The target is a VRR-NUC domain-containing protein from Lachnospiraceae.

Target sequence: MIDFEQFKTKAEVIKYLKATKDISCQTTAQAEKYLRAHLPKESYYQDKIIKHIRELIPSSFVWKAAAGPYSRQGIPDICAVVNGRYYGFEVKRPFIGVLSKIQERTILQIRAAGGRAYVVTYPDEVTRILQKEIGGTP

Starting nanobody sequence: EVQLVESGGGVVQPGRSLRLSCAASGFTLSDYKIHWVRQAPGKGLEWIGNIDTKGDTDYNPSLKSLVTISRDDSTNTLYLQMNSLRAEDTAIYYCARINYRNLDFDYWGKGTLVTVSS

In silico complex, binder last:
């Protein structure tokens, strides 16, 4: 099992996959297909981030956005209220996650309304955001 | 230093056209997706549209027929063409390089005021 967290960039992991003889990746497209098949699913990253926010700021109110027929499109995957402020975290898989146009527009709308919204993959990104936005967390 | 400077605002009559400029320094415009955003007096921010690294544009559907975004790579300058201006288009207009992951790399101009008035 490859430890994908050792790579900082998409270019690094693609170069590694192309150079690895046991892995049949000759092109960038083949390497991207390999990543999509072998990286944890988005829900893995979502679950780690939710747990992290609750541990970092126990007073926060954190939930996953539910999809349904009356749900607004593009709502960030993880929603939180921290010290009276809304935070939306759009969770993306490393290297291959793509921000859709509706997700991008929704982030901008949240920000224009005075909320906070970001794209994240890992818990340390959430820590940095919460410290920077609210002057540090316990 | 990354800077964005908007210009070309002023007082214009309804029905007229106006072209705003956004001069970039400290980076190459074509390496980033750049947005136009506006704020009418007493209102929140409204996204107008963007231009990506390939030169493809995306617009707020409510403004799509009235605006055009373009880029001149030789002058490192972004433009917003606005047509058929209305009183509700009165706003401060900003160009921005927005980072969805890290606000340290979120760069906005100071804006240029457009007033649509008889």

All structures and outcomes described here are computed predictions, and none has been measured.

## Round 1: T53S, Y100E, D104L

With T53S in the binder's CDR2 and Y100E and D104L in CDR3 (numbered sequentially along the chain), predicted binding is far weaker. The original Y100 lies against target L99, E104, I107, L108 and V119, hydrogen bonds to E104, and pairs its backbone with that of V119. The variant cannot be placed reliably. A charged glutamate probably suits this largely hydrophobic patch poorly, though the other replacements may contribute.

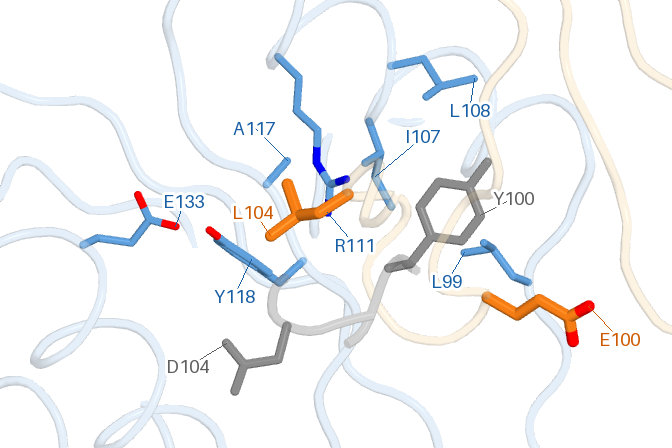
Y100E and D104L overlaid on the earlier pose, with old side chains gray, new ones orange, and target residues, including L99, I107 and L108, blue. Only one of the repeated predictions is pictured each time, with dashes for its possible hydrogen bonds; a bond that most other predictions lack is treated as absent in the text.

## Round 2: K33Q

K33Q, in CDR1, scores far below the working design, which is still the starting sequence. Binder K33 forms a salt bridge with target E104, and with neutral glutamine no dependable binding mode emerges. This suggests that the interface needs a positive charge beside that glutamate.

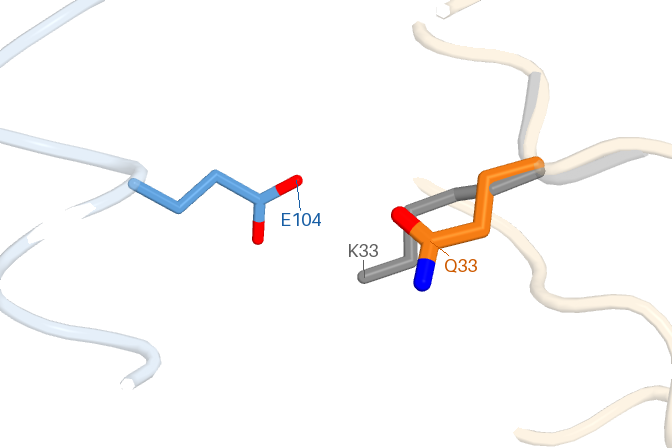
K33Q overlaid on the earlier pose, beside target E104.

## Round 3: D104E

The CDR3 replacement D104E is expected to hurt greatly. Binder D104 has no lasting contact with the target, and glutamate keeps its charge while adding just one methylene group, yet the nanobody's placement becomes uncertain. The contacts do not explain this loss.

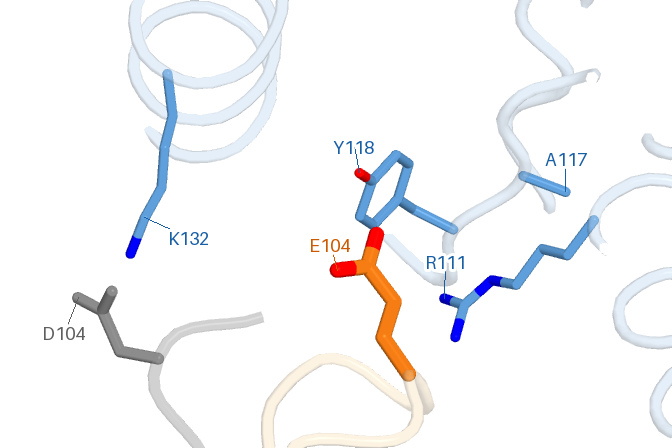
Binder D104E on the earlier pose, with target R111, A117, Y118 and K132.

## Round 4: N99W, Y100I, R101Y

Changing consecutive CDR3 residues through N99W, Y100I and R101Y sharply reduces predicted binding. Binder N99 only grazes target R111, but binder R101 rests on target V119, hydrogen bonds to T121 and forms a salt bridge with E125. Tyrosine cannot supply that charge, and isoleucine lacks the broad ring of Y100. Either loss could matter, but the variant gives no trustworthy complex to inspect.

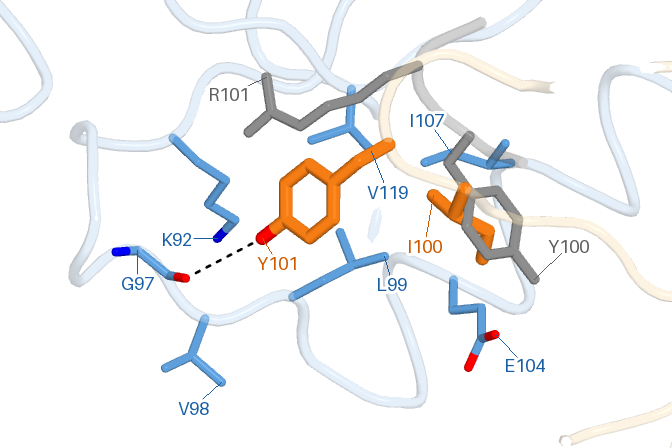
Y100I and R101Y, with target residues including L99, E104, I107 and V119.

## Round 5: N99E, Y100A, D104N

The predicted effect of N99E, Y100A and D104N, all in CDR3, is strongly negative. Alanine leaves only a methyl group where tyrosine covers the patch around target I107 and L108, and no clear pose is found. Lost packing is a plausible cause, although round 3 shows that altering binder D104 can be costly by itself.

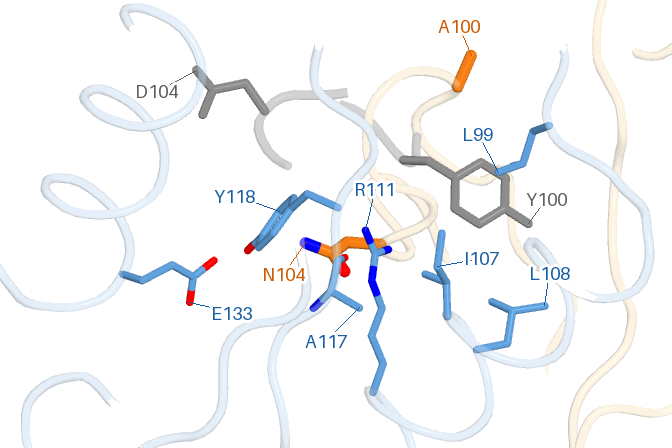
Y100A and D104N on the earlier pose, with target residues including I107, L108 and R111.

## Round 6: K33S, Y59N, Y100V

K33S, Y59N and Y100V, one in each CDR, together make predicted binding much weaker. Binder Y59 merely brushes target R105, whereas K33 and Y100 both engage target E104. Serine removes a charge and valine an aromatic ring, which may together explain why the variant has no well-defined position on the target.

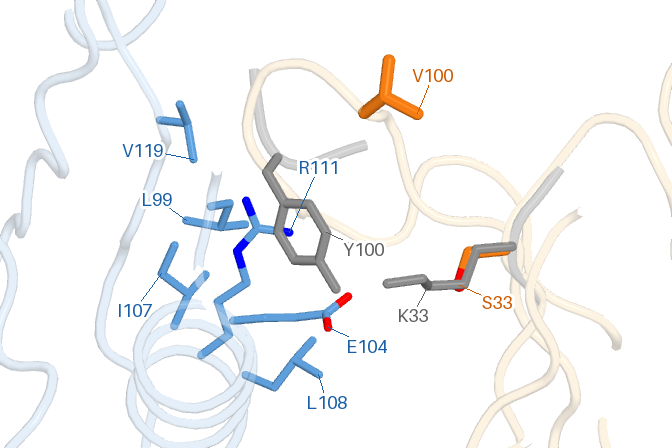
Y100V and K33S on the earlier pose, with target residues including E104, L108 and V119.

## Round 7: I98L

On its own, I98L in CDR3 scores far below the working design. Binder I98 sits against L108 on a target helix, while the leucine variant cannot be positioned with confidence. The two side chains share size and hydrophobicity, so the branching of isoleucine next to the backbone probably matters, for either the fit or the loop's shape.

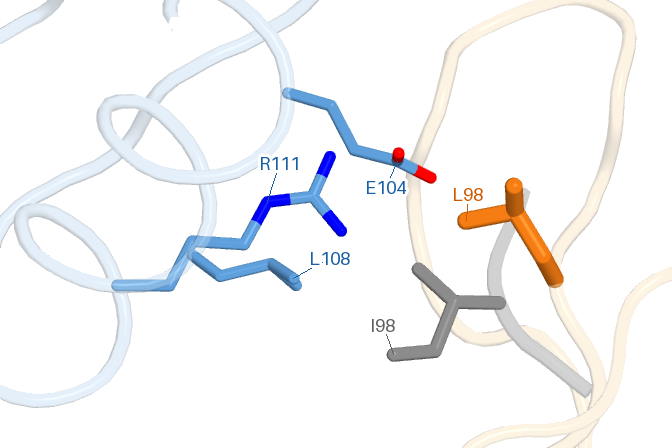
I98L on the earlier pose, with target E104, L108 and R111.

## Round 8: Y100W

Y100W in CDR3 leaves predicted binding essentially unchanged. Tryptophan covers the same target residues as tyrosine and keeps the backbone pairing with V119. The hydrogen bond to target E104 goes, a backbone hydrogen bond to target R111 appears, and binder D58 gains a salt bridge with target K101. The patch seems to accept either large aromatic ring, and the working design keeps tyrosine.

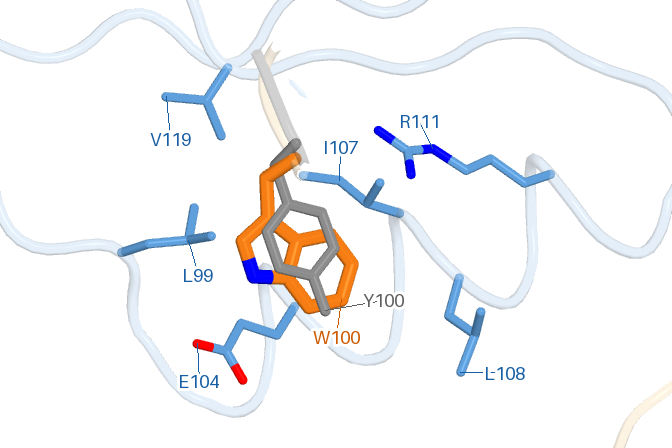
Y100W among target L99, E104, I107, L108, R111 and V119.

## Round 9: D58Q, R101Q, D104S

Predicted binding is greatly reduced by D58Q in CDR2 with R101Q and D104S in CDR3. In the working design, binder D58 touches target K101 and pairs with target R105, while binder R101 pairs with target E125. Glutamine can sustain neither salt bridge, and the variant's pose is unresolved. These losses cannot be separated from the change at binder D104.

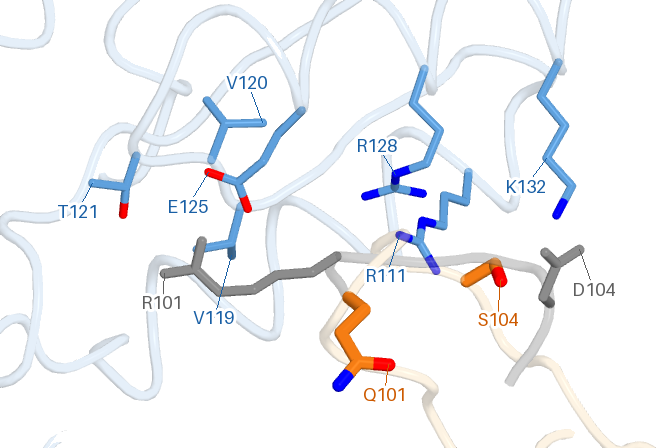
R101Q and D104S on the earlier pose, with target residues including V119, T121 and E125.

## Round 10: H35K, N50R, L103P

With H35K in CDR1, N50R in CDR2 and L103P in CDR3, predicted binding is stronger, and all three enter the working design. Where binder N50 only skims target E104, the longer, positive R50 forms a salt bridge with it and lies against target L108. Binder K35 remains marginal, and P103 takes over leucine's contact with target Y118.

Elsewhere, binder W47 reaches target Q109, binder P61 meets target R105, and binder D106 gains a salt bridge with target R111, although Y100 loses its hydrogen bond to target E104. The added charge at position 50 is an appealing explanation, but this round does not isolate it.

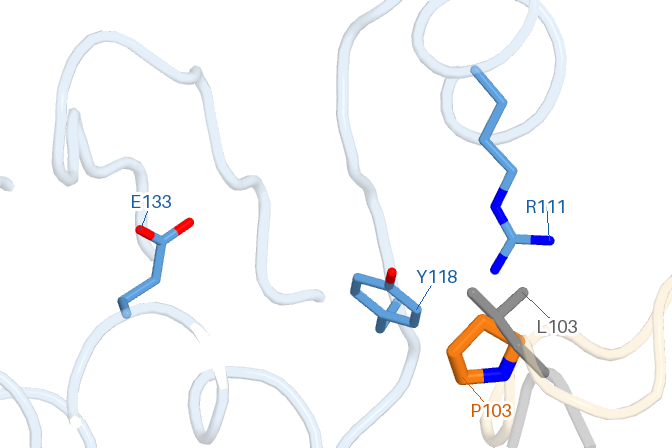
L103P, with target R111, Y118 and E133.

## Round 11: F105D

F105D, in CDR3, is expected to help and is carried forward. Neither the phenylalanine nor the aspartate makes a persistent contact with the target, so the contacts leave the gain unexplained. An indirect effect on the loop is possible.

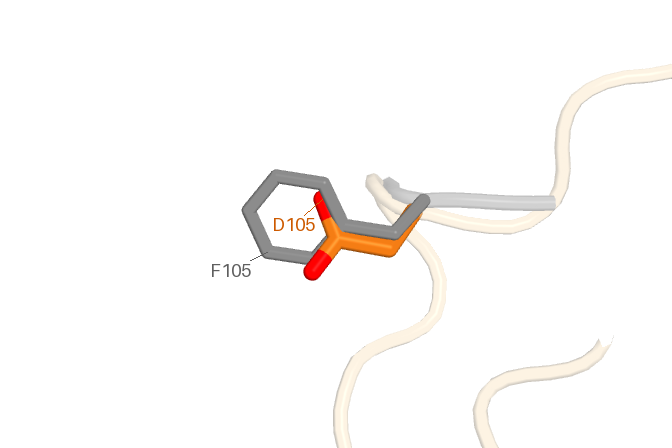
F105D, with no target residue near enough to draw.

## Round 12: K33R, D58F, Y100I

The combination of K33R, D58F and Y100I, spread across the three CDRs, scores below the working design. Binder R33 keeps the salt bridge with target E104 and adds contact with L108, but F58 loses aspartate's hold on target K101 and R105. Binder I100 gives up target V119 and gains a backbone hydrogen bond to R111.

The nanobody shifts, and its R101 takes over the backbone pairing with V119. Framework L45 leaves target A112, framework W47 leaves target R105 and L108, and binder K54 approaches the likewise positive target K101. The cost may be spread across these changes.

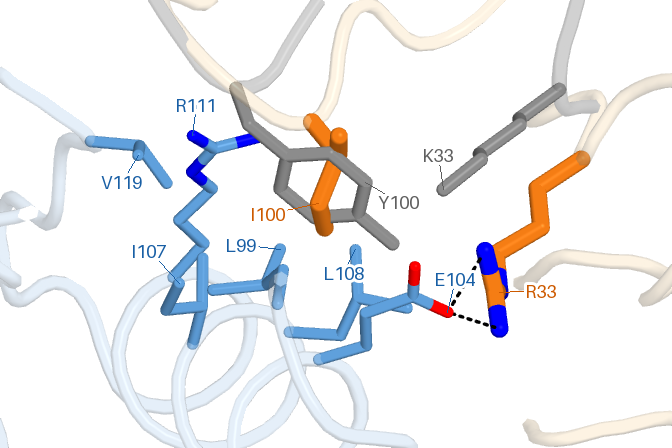
Y100I and K33R, with target residues including E104, L108, R111 and V119.

## Round 13: Y100L, R101Y, N102D

Y100L, R101Y and N102D in CDR3 have a negative predicted effect. Binder L100 preserves the backbone pairing with target V119 but loses tyrosine's packing. Binder Y101 still touches V119, without arginine's links to target T121 and E125, and position 102 stays peripheral. Backbone pairing apparently cannot make up for the lost side-chain contacts.

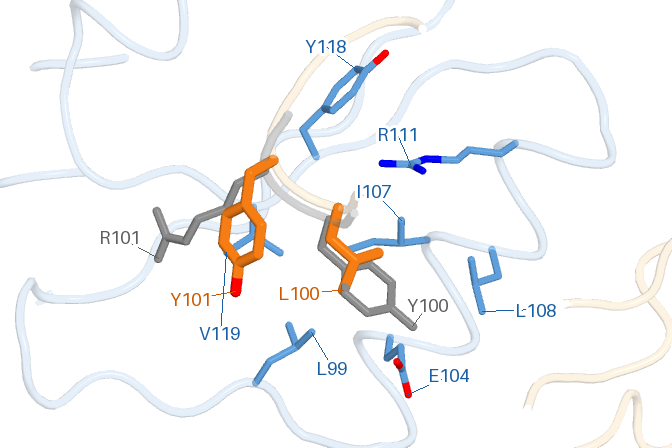
Y100L and R101Y, with target residues including L99, I107, Y118 and V119.

## Round 14: D106G

After D106G in CDR3, predicted binding is far weaker. Glycine removes the salt bridge with target R111. Binder K33 also loses its bridge to target E104, and W47 lifts away from target L108 and Q109. A new pairing of binder D58 with target K101 does not compensate. The aspartate may help hold the whole nanobody against the helix, and glycine may also loosen the loop.

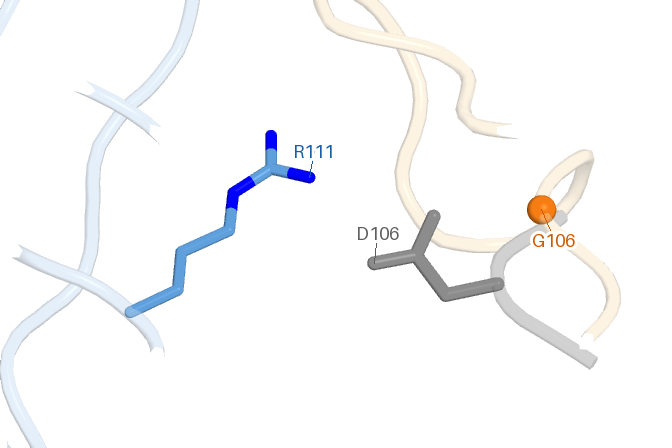
D106G beside target R111.

## Round 15: K33R, Y100I, P103D

K33R in CDR1, joined by Y100I and P103D in CDR3, is expected to hurt substantially. Binder R33 retains the salt bridge with target E104. Binder I100 loses target L99 and L108 while adding a backbone hydrogen bond to R111, and D103 exchanges packing against target Y118 for a hydrogen bond to it and a salt bridge with R116. The new polar contacts seem a poor trade for hydrophobic coverage, perhaps because polar groups must shed water to make them.

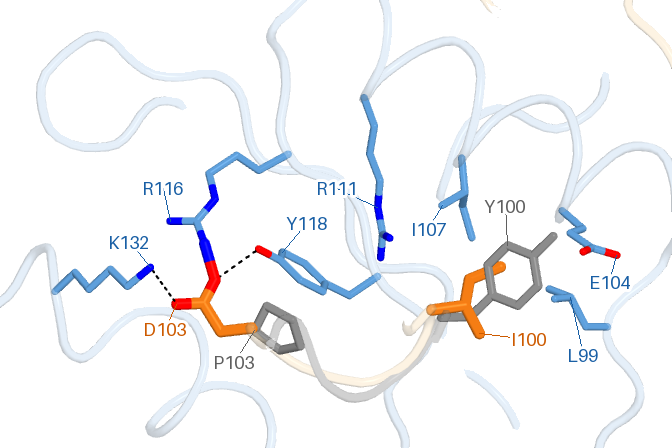
Y100I and P103D, with target residues including L99, I107, R116 and Y118.

## Round 16: R50N

R50N, which restores the original CDR2 residue, reduces predicted binding. Asparagine still contacts target L108 but cannot form the salt bridge with target E104. This single reversal shows that arginine contributes in the working design, most likely through its charge, and R50 stays.

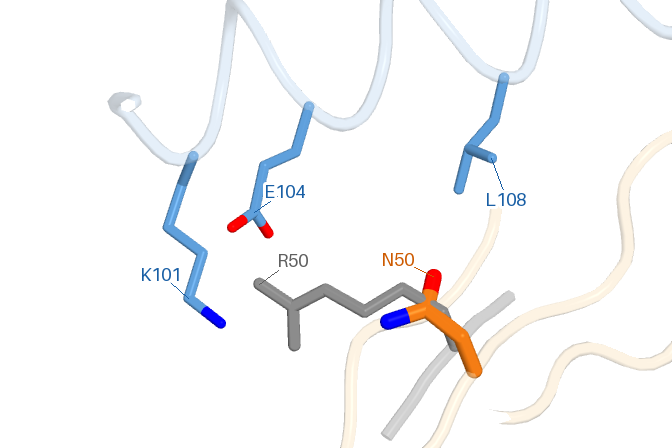
R50N, with target K101, E104 and L108.

## Round 17: K33Q, I34M, N102D

With K33Q and I34M in CDR1 and N102D in CDR3, predicted binding is improved, and the working design takes all three. Binder Q33 hydrogen bonds to target E104 in place of the salt bridge, M34 makes no lasting target contact, and D102 only brushes target Y118. Binder P103 gains contact with target R128, while target K101 loses its contact with binder D58 and lies near the similarly charged R50.

The contrast with round 2 suggests that glutamine becomes acceptable once R50 supplies a positive partner for target E104. Which replacement produces the gain remains open.

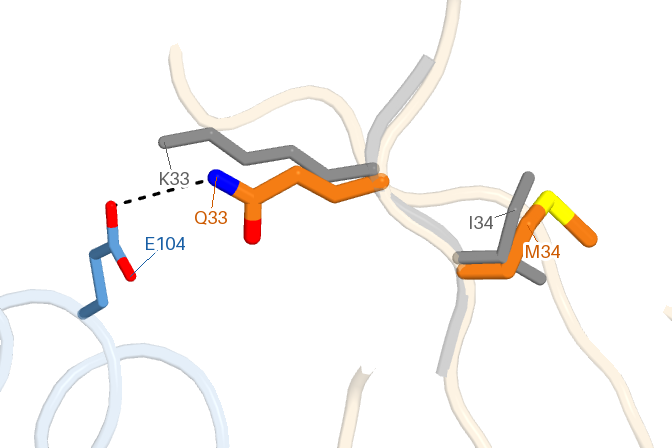
K33Q and I34M, with target E104.

## The final design and what the predictions favor

The design from round 17 is the best overall and scores far above the start. It carries K33Q, I34M, H35K, N50R, N102D, L103P and F105D, and its interface is predicted with confidence.

Final sequence: EVQLVESGGGVVQPGRSLRLSCAASGFTLSDYQMKWVRQAPGKGLEWIGRIDTKGDTDYNPSLKSLVTISRDDSTNTLYLQMNSLRAEDTAIYYCARINYRDPDDDYWGKGTLVTVSS

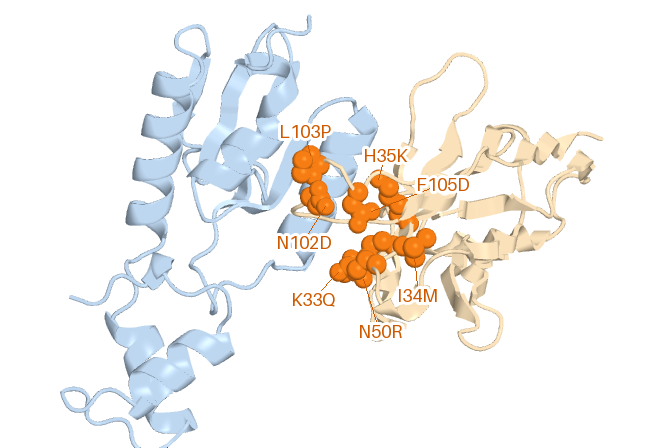
The final complex, with the target pale blue, the binder pale orange, and side chains that differ from the start as orange spheres.

The predictions favor a binder that covers the target helix around I107 and L108 and the nearby strand at Y118 and V119. Binder position 100 spans both and is best served by tyrosine or tryptophan, with its backbone paired to target V119. Binder I98, P103 and framework L45 and W47 extend this nonpolar contact.

Around it, the predictions favor complementary charges: binder R50 with target E104, binder D58 with target R105, and binder R101 with target E125. Aspartate is also preferred at binder position 106, which pairs with target R111 in intermediate designs. Glutamine at position 33 fares well only in the design that also has R50, and aspartate at 105 is favored without an evident contact.

The changes to avoid, on these predictions, are leaving target E104 without a positive partner, D106G, and even the conservative-looking I98L and D104E. Nonaromatic residues at binder position 100 and neutral ones at 58 or 101 also accompany weaker predicted binding every time, although each is tested only alongside other replacements.